Mutating an antibody Fv against the cement protein Gp24

Our target was Gp24, a structural cement protein from Oceaniglobus. The site was made mostly of loops, with charged side chains set among small and nonpolar ones.

The target sequence: MAVQSTYAETMPVALNGMIANTEPNVLISREVQTAAIGFGKVVKQGTADKQVQAATAANDVVRGITVRDQSATGDEFAVADSALVMTKGVIWVTAFDTVVAGAPVYMRVAGGAGKFTDTTTDNLAIPGAIFETSGAADELVAIRLG

The starting Fv: VH: QVQLQESGPGLVAPSQSLSITCTVSGFSLSQYDVNWVRQPPGKGLEWLGMIAAKGDTFYNSALKSRLSISKDNSKSQVFLKMNSLHTDDTARYYCARDWPDGGFYWGQGTTVTVSS VL: DIVLTQSPASLSASVGETVTITCRASGNVEKYLAWYQQKQGKSPQLLVYYASDLVDGVPSRFSGSGSGTQYSLKINSLQPDDFGSYYCQHDFTTPFTFGGGTKLEIK

Predicted starting complex, target first:
Amino acid sequence: MAVQSTYAETMPVALNGMIANTEPNVLISREVQTAAIGFGKVVKQGTADKQVQAATAANDVVRGITVRDQSATGDEFAVADSALVMTKGVIWVTAFDTVVAGAPVYMRVAGGAGKFTDTTTDNLAIPGAIFETSGAADELVAIRLG
Amino acid sequence: QVQLQESGPGLVAPSQSLSITCTVSGFSLSQYDVNWVRQPPGKGLEWLGMIAAKGDTFYNSALKSRLSISKDNSKSQVFLKMNSLHTDDTARYYCARDWPDGGFYWGQGTTVTVSS
Amino acid sequence: DIVLTQSPASLSASVGETVTITCRASGNVEKYLAWYQQKQGKSPQLLVYYASDLVDGVPSRFSGSGSGTQYSLKINSLQPDDFGSYYCQHDFTTPFTFGGGTKLEIK
Repeated sequence: MAVQSTYAETMPVALNGMIANTEPNVLISREVQTAAIGFGKVVKQGTADKQVQAATAANDVVRGITVRDQSATGDEFAVADSALVMTKGVIWVTAFDTVVAGAPVYMRVAGGAGKFTDTTTDNLAIPGAIFETSGAADELVAIRLG
Repeated sequence: QVQLQESGPGLVAPSQSLSITCTVSGFSLSQYDVNWVRQPPGKGLEWLGMIAAKGDTFYNSALKSRLSISKDNSKSQVFLKMNSLHTDDTARYYCARDWPDGGFYWGQGTTVTVSS
Repeated sequence: DIVLTQSPASLSASVGETVTITCRASGNVEKYLAWYQQKQGKSPQLLVYYASDLVDGVPSRFSGSGSGTQYSLKINSLQPDDFGSYYCQHDFTTPFTFGGGTKLEIK
């Protein structure tokens, strides 16, 4: 947070992949395989135990969601770099369509791919996840993992 | 079997409105998005807009002021309306559903000619 | 809005040649990019999704690649059935824009 010295000073803006609160969370480190992965993206198990890839299909095995690196100047984790992956906690992501707090979380695999919805058909389920906040299409919403 | 069928007016005068109906079968509009795309003769594809399963609508920003997309889930129909037609709105108009892995499953399209 | 710039706009090639079509995005589309083939008078048909994944039944001489803002479609050993128009499209964020197209003609 910026130091509050005037009324006009702004609060930090939530961004895709930001940790949403100060509750305890579980973050793991995994090597990016094949292609760079942005922040706030669902990842699947890679071919080696400590590797991950972006999840792209409804039947992918979810490992977690990439966490925005606050010290980084880029918008992604490069191939072969260590990605920070949340497996438990609350994280900001982008809604595809209208979502309701308490609903189960799915990732779009087509048409707004990589965004999040509570619509089940042909989307990738995020096991155990619920929407922490409600939101409209293209708004940032918080989801609770784990 | 998934099918999308467009039905439109064929010929429309400039300054009038275009209405096209997309009738779908083999899937539920309450669960799938439907997109609209057009292609002028001899030219490329232009995305017009989409109506999401939950009813949210999205439009091509250049055409947004003239476009309206709606649907009737119980009739399995999606509607495209475009106002204030110009001759360069002459095109083949498609409706399309999202493919499960990516991209679109397309209807056959319907040709609309805007001419006096 | 993310603009896709497709090149070349037209291409003449002989049967048996290998061609590459490129698609450059004005912003990162995170591999959410599809390639379509369109034969004259027909609806577009999906060839590739997620930048590199072939649709079942598409010949293996087609391959897609790329990440970030730069993508390509390669057609090895062109066959007569491959001539037509090709379009890229992203489905990352609305509007789900198309590239301008590439017309592939027999030489």

Binder residues are marked HC for heavy chain or LC for light chain, and unmarked residues belong to the target. Numbering is sequential along each chain. All structures and binding outcomes were computed, and none was measured. Each design was compared with the best so far, the reference, which at first was the starting Fv.

We began with HC K54->R, which presumably left binding on par with the reference. In this CDR-H2 position, lysine had formed a salt bridge with D118 and a hydrogen bond to the T98 backbone. Arginine kept only the salt bridge, suggesting that either positive side chain could serve.

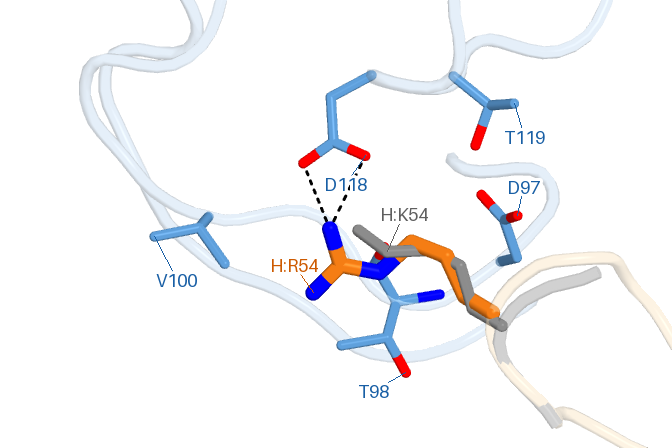
HC K54->R near T98 and D118, with the old side chain gray, the new one orange and target residues blue. The close-ups each come from a single predicted structure, whose polar contacts are dashed; some don't hold up in repeat predictions, and the text doesn't count them.

With HC K54->S/D56->L, predicted affinity fell sharply. HC D56 had rested against D97 and hydrogen-bonded to T98, so both mutations removed polar partners of that loop. The variant could not be placed reliably, and we could not divide the blame.

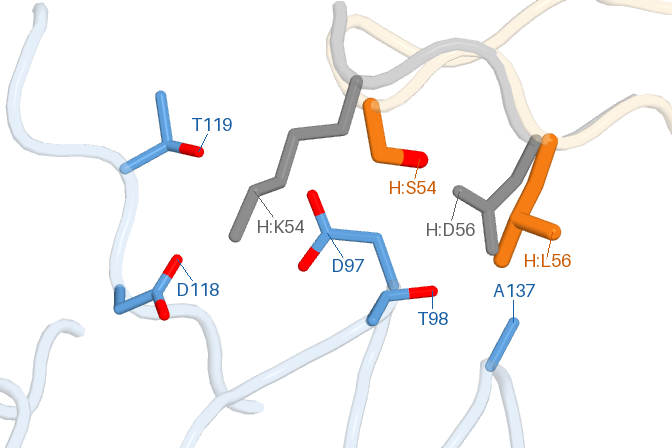
HC K54->S/D56->L laid onto the earlier pose, near D97, T98 and D118.

HC Q31->Y/D33->M produced much looser modelled binding. In CDR-H1, the glutamine had hydrogen-bonded to T121, while the aspartate had touched F96 and paired with R108. Methionine cannot form that salt bridge, a possible cause, but two residues changed and no dependable pose emerged.

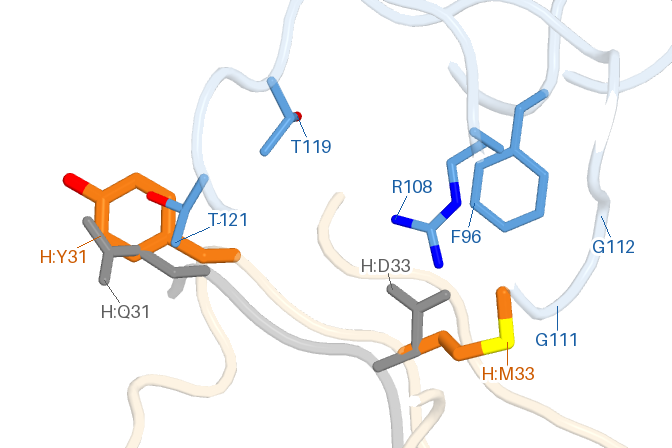
HC Q31->Y/D33->M with F96, R108 and T121.

HC Q31->Y/D56->Y was expected to lower affinity greatly. Bulky rings replaced the hydrogen-bonding partners of T121 and T98. Crowding was plausible, although the pose was too uncertain to tell.

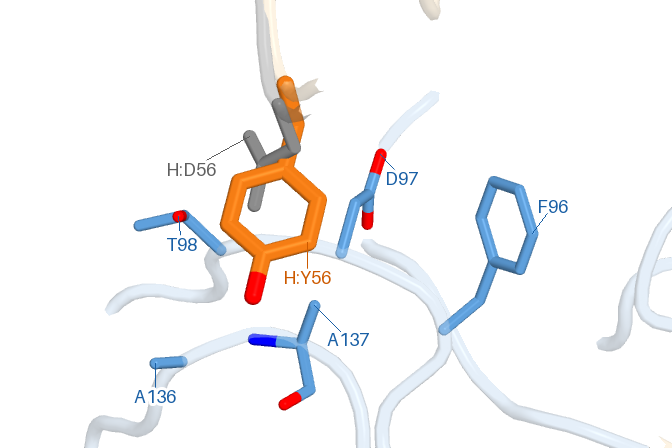
HC D56->Y laid onto the earlier pose, near D97 and T98.

Carrying LC F92->L, the Fv was probably a stronger binder, and it became the reference. The CDR-L3 phenylalanine had only grazed K41, G112, A113 and K115, and leucine grazed the same residues except K41. The smaller side chain may have fitted more easily, but the contacts offered no clear explanation.

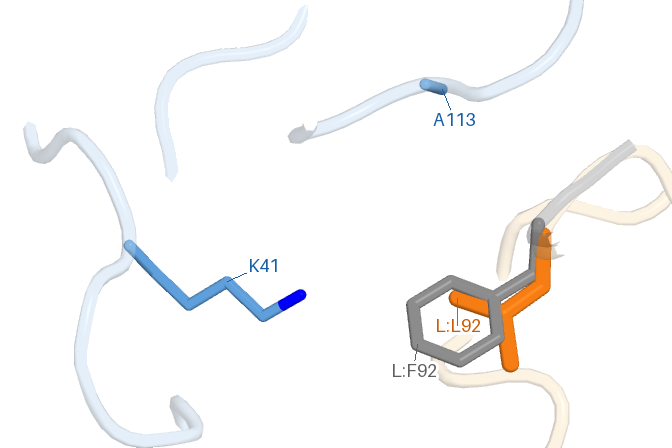
LC F92->L with K41 and A113.

HC Q31->N presumably made the binder neither better nor worse. The shorter amide still lay against T121, and a hydrogen bond appeared elsewhere, from LC N28 to E76. We kept the glutamine.

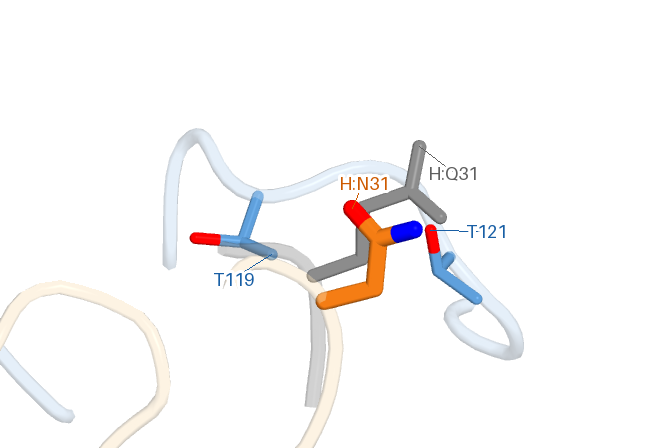
HC Q31->N with T119 and T121.

The HC D98->N variant's predicted affinity increased greatly, making it the new reference. This CDR-H3 aspartate had formed a salt bridge with R108 and touched A110, whereas asparagine made no lasting contact. Losing contacts does not explain a gain. One possibility is that partly burying this charge cost more than its salt bridge repaid, particularly with HC D33 also available to R108.

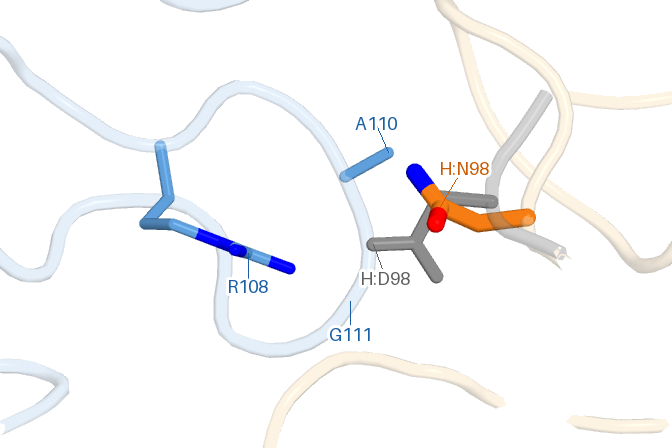
HC D98->N with R108, A110 and G111.

HC A52->S gave equivalent modelled binding and was not retained. Alanine had brushed F96 from CDR-H2. Serine brushed D97 as well, but its hydroxyl found no hydrogen bond to the target.

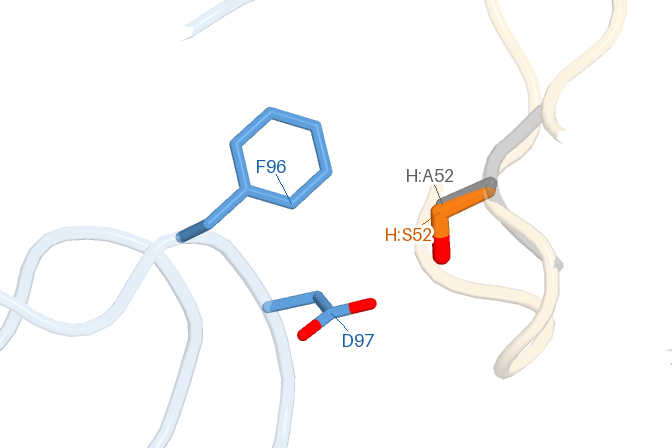
HC A52->S with F96 and D97.

HC D56->E was expected to lower affinity. Aspartate, despite sitting near the like charge of D97, had packed against it and hydrogen-bonded to both the side chain and backbone of T98. Glutamate kept only the unfavorable charge pairing. The pose shifted, HC F58 left A137, and new salt bridges to D122 and E76 did not compensate. One extra methylene apparently spoiled the geometry.

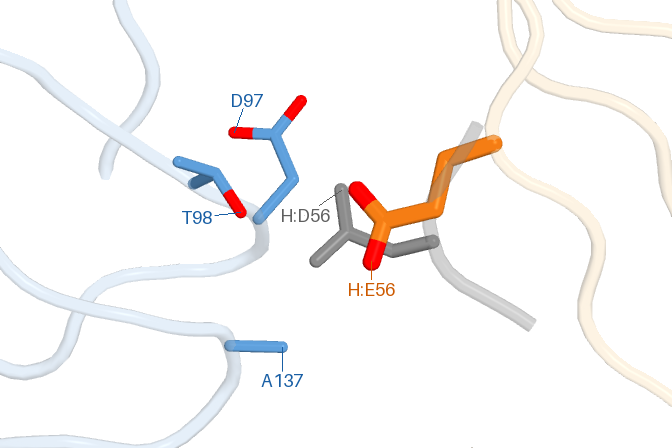
HC D56->E with D97, T98 and A137.

Carrying HC Y32->H/A53->V, the binder was probably stronger than the reference, and both mutations went forward. In CDR-H1, tyrosine had contacted T121 and hydrogen-bonded to D122, while histidine only skimmed them. In CDR-H2, valine reached T119, where alanine had made no stable contact. That added packing could have helped, but neither mutation was tested alone.

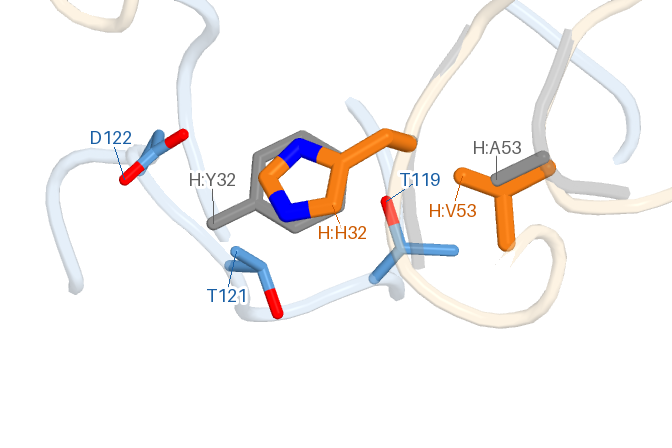
HC Y32->H/A53->V with T119, T121 and D122.

HC D56->K presumably made the binder far inferior to the reference. A positive charge might seem suited to D97, yet lysine settled against A137 and abandoned D97 and T98. Its neighbor HC K54 also lost contact with T119. The T98 hydrogen bonds seemed to matter more than relieving repulsion.

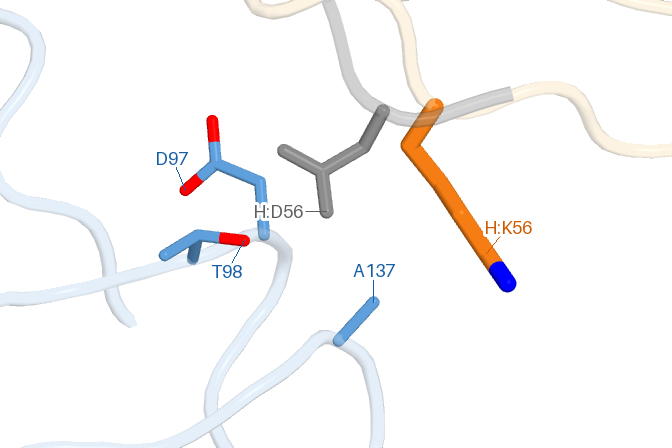
HC D56->K with D97, T98 and A137.

The HC D101->Y variant's computed affinity was maintained, so the reference stood. Both side chains made only glancing contact with A110 from CDR-H3, leaving the aromatic ring little to do.

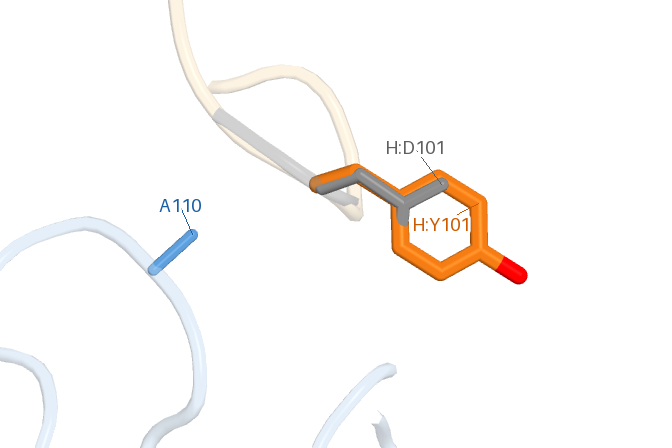
HC D101->Y with A110.

LC Y32->N produced tighter predicted binding and joined the reference. The CDR-L1 tyrosine had leaned on A113, while asparagine just brushed V109 and A113, and LC L92 lost a backbone hydrogen bond to A113. These contacts did not account for the gain, though less bulk may have suited this loop.

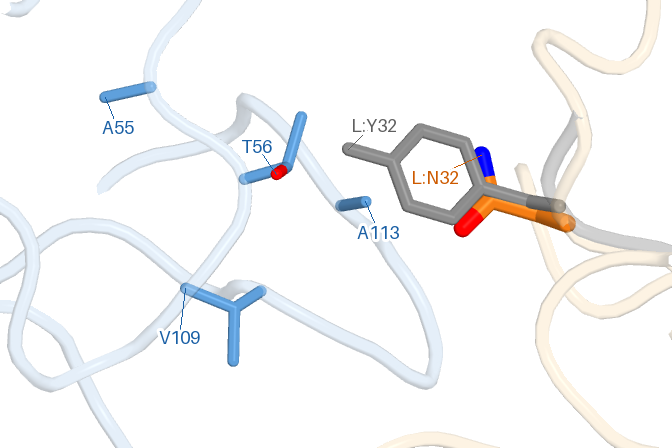
LC Y32->N with V109 and A113.

HC D56->L, now on its own, was expected to lower affinity sharply. Leucine still touched D97, but its hydrocarbon side chain could not replace the hydrogen bonding to T98. The contacts of HC M50 with F96, HC V53 with T119 and HC F58 with A137 also disappeared, despite gains elsewhere. Aspartate may therefore have helped seat the whole of CDR-H2.

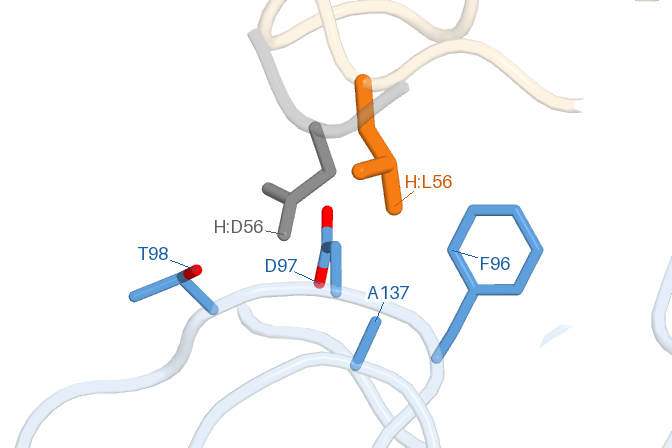
HC D56->L with F96, D97, T98 and A137.

Carrying HC Q31->D, the Fv was probably no different a binder, and glutamine stayed. Aspartate lay against T121 just as both amides had, so this contact seemed indifferent to the added charge.

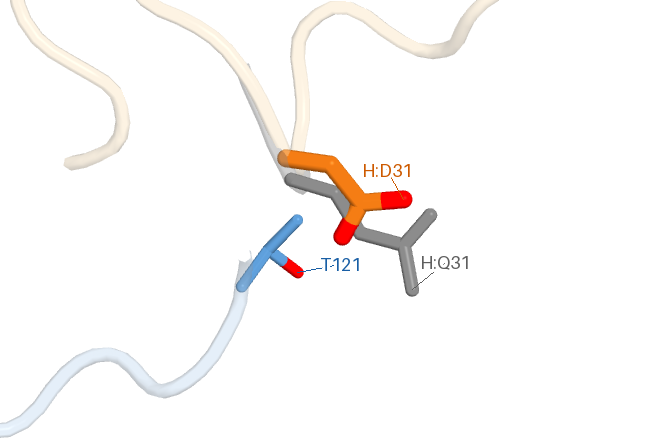
HC Q31->D with T121.

LC Y50->D presumably left binding level with the reference, which was unchanged. The CDR-L2 tyrosine had rested on T56 and aspartate lost that contact, implying that it contributed little.

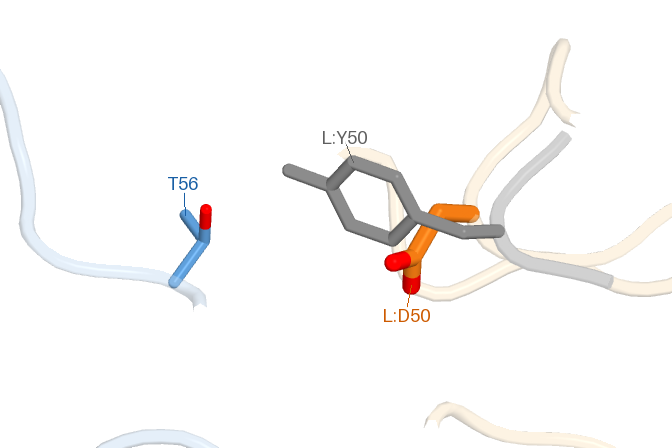
LC Y50->D with T56.

The HC F58->P variant's predicted affinity was also about the same, and we did not keep it. Proline gave up the phenylalanine's packing against A137. New contacts may have offset this, as HC D56 hydrogen-bonded to the A137 backbone, HC K54 touched D97 and HC D33 touched F96.

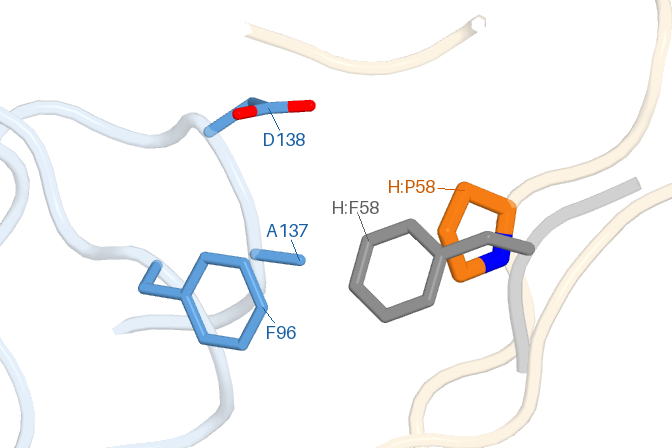
HC F58->P with F96, A137 and D138.

The best design overall thus carried HC Y32->H/A53->V/D98->N and LC Y32->N/F92->L. It had a confidently modelled interface and was predicted to bind far better than the starting Fv.

Its sequence: VH: QVQLQESGPGLVAPSQSLSITCTVSGFSLSQHDVNWVRQPPGKGLEWLGMIAVKGDTFYNSALKSRLSISKDNSKSQVFLKMNSLHTDDTARYYCARNWPDGGFYWGQGTTVTVSS VL: DIVLTQSPASLSASVGETVTITCRASGNVEKNLAWYQQKQGKSPQLLVYYASDLVDGVPSRFSGSGSGTQYSLKINSLQPDDFGSYYCQHDLTTPFTFGGGTKLEIK

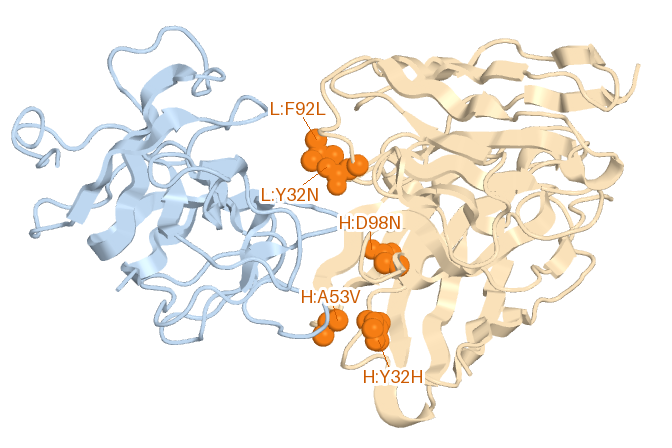
The final complex, with the target pale blue, the binder pale orange and side chains differing from the start as orange spheres.

So what did this target want? Above all, the predictions favored aspartate at HC 56, short and able to hydrogen-bond to T98. Longer, positive and hydrophobic replacements all fared worse. Beside it, they supported lysine or arginine at HC 54, facing D118. The final interface also paired HC D33 with R108, packed HC M50 against F96 and HC P100 against D122, and held G111, G112 and K115 through hydrogen bonds from LC D91 and LC T93. None of those binder residues was varied alone, so their importance is inferred.

The predictions also favored neutral asparagine over aspartate at HC 98, smaller side chains in place of the aromatics at LC 32 and LC 92 near A113, and histidine at HC 32 together with valine at HC 53. They tolerated the single changes tried at HC 31, HC 52, HC 58, HC 101 and LC 50. What they argued against was disturbing the hydrogen bonds to T98, or assuming that every salt bridge and aromatic contact was worth keeping.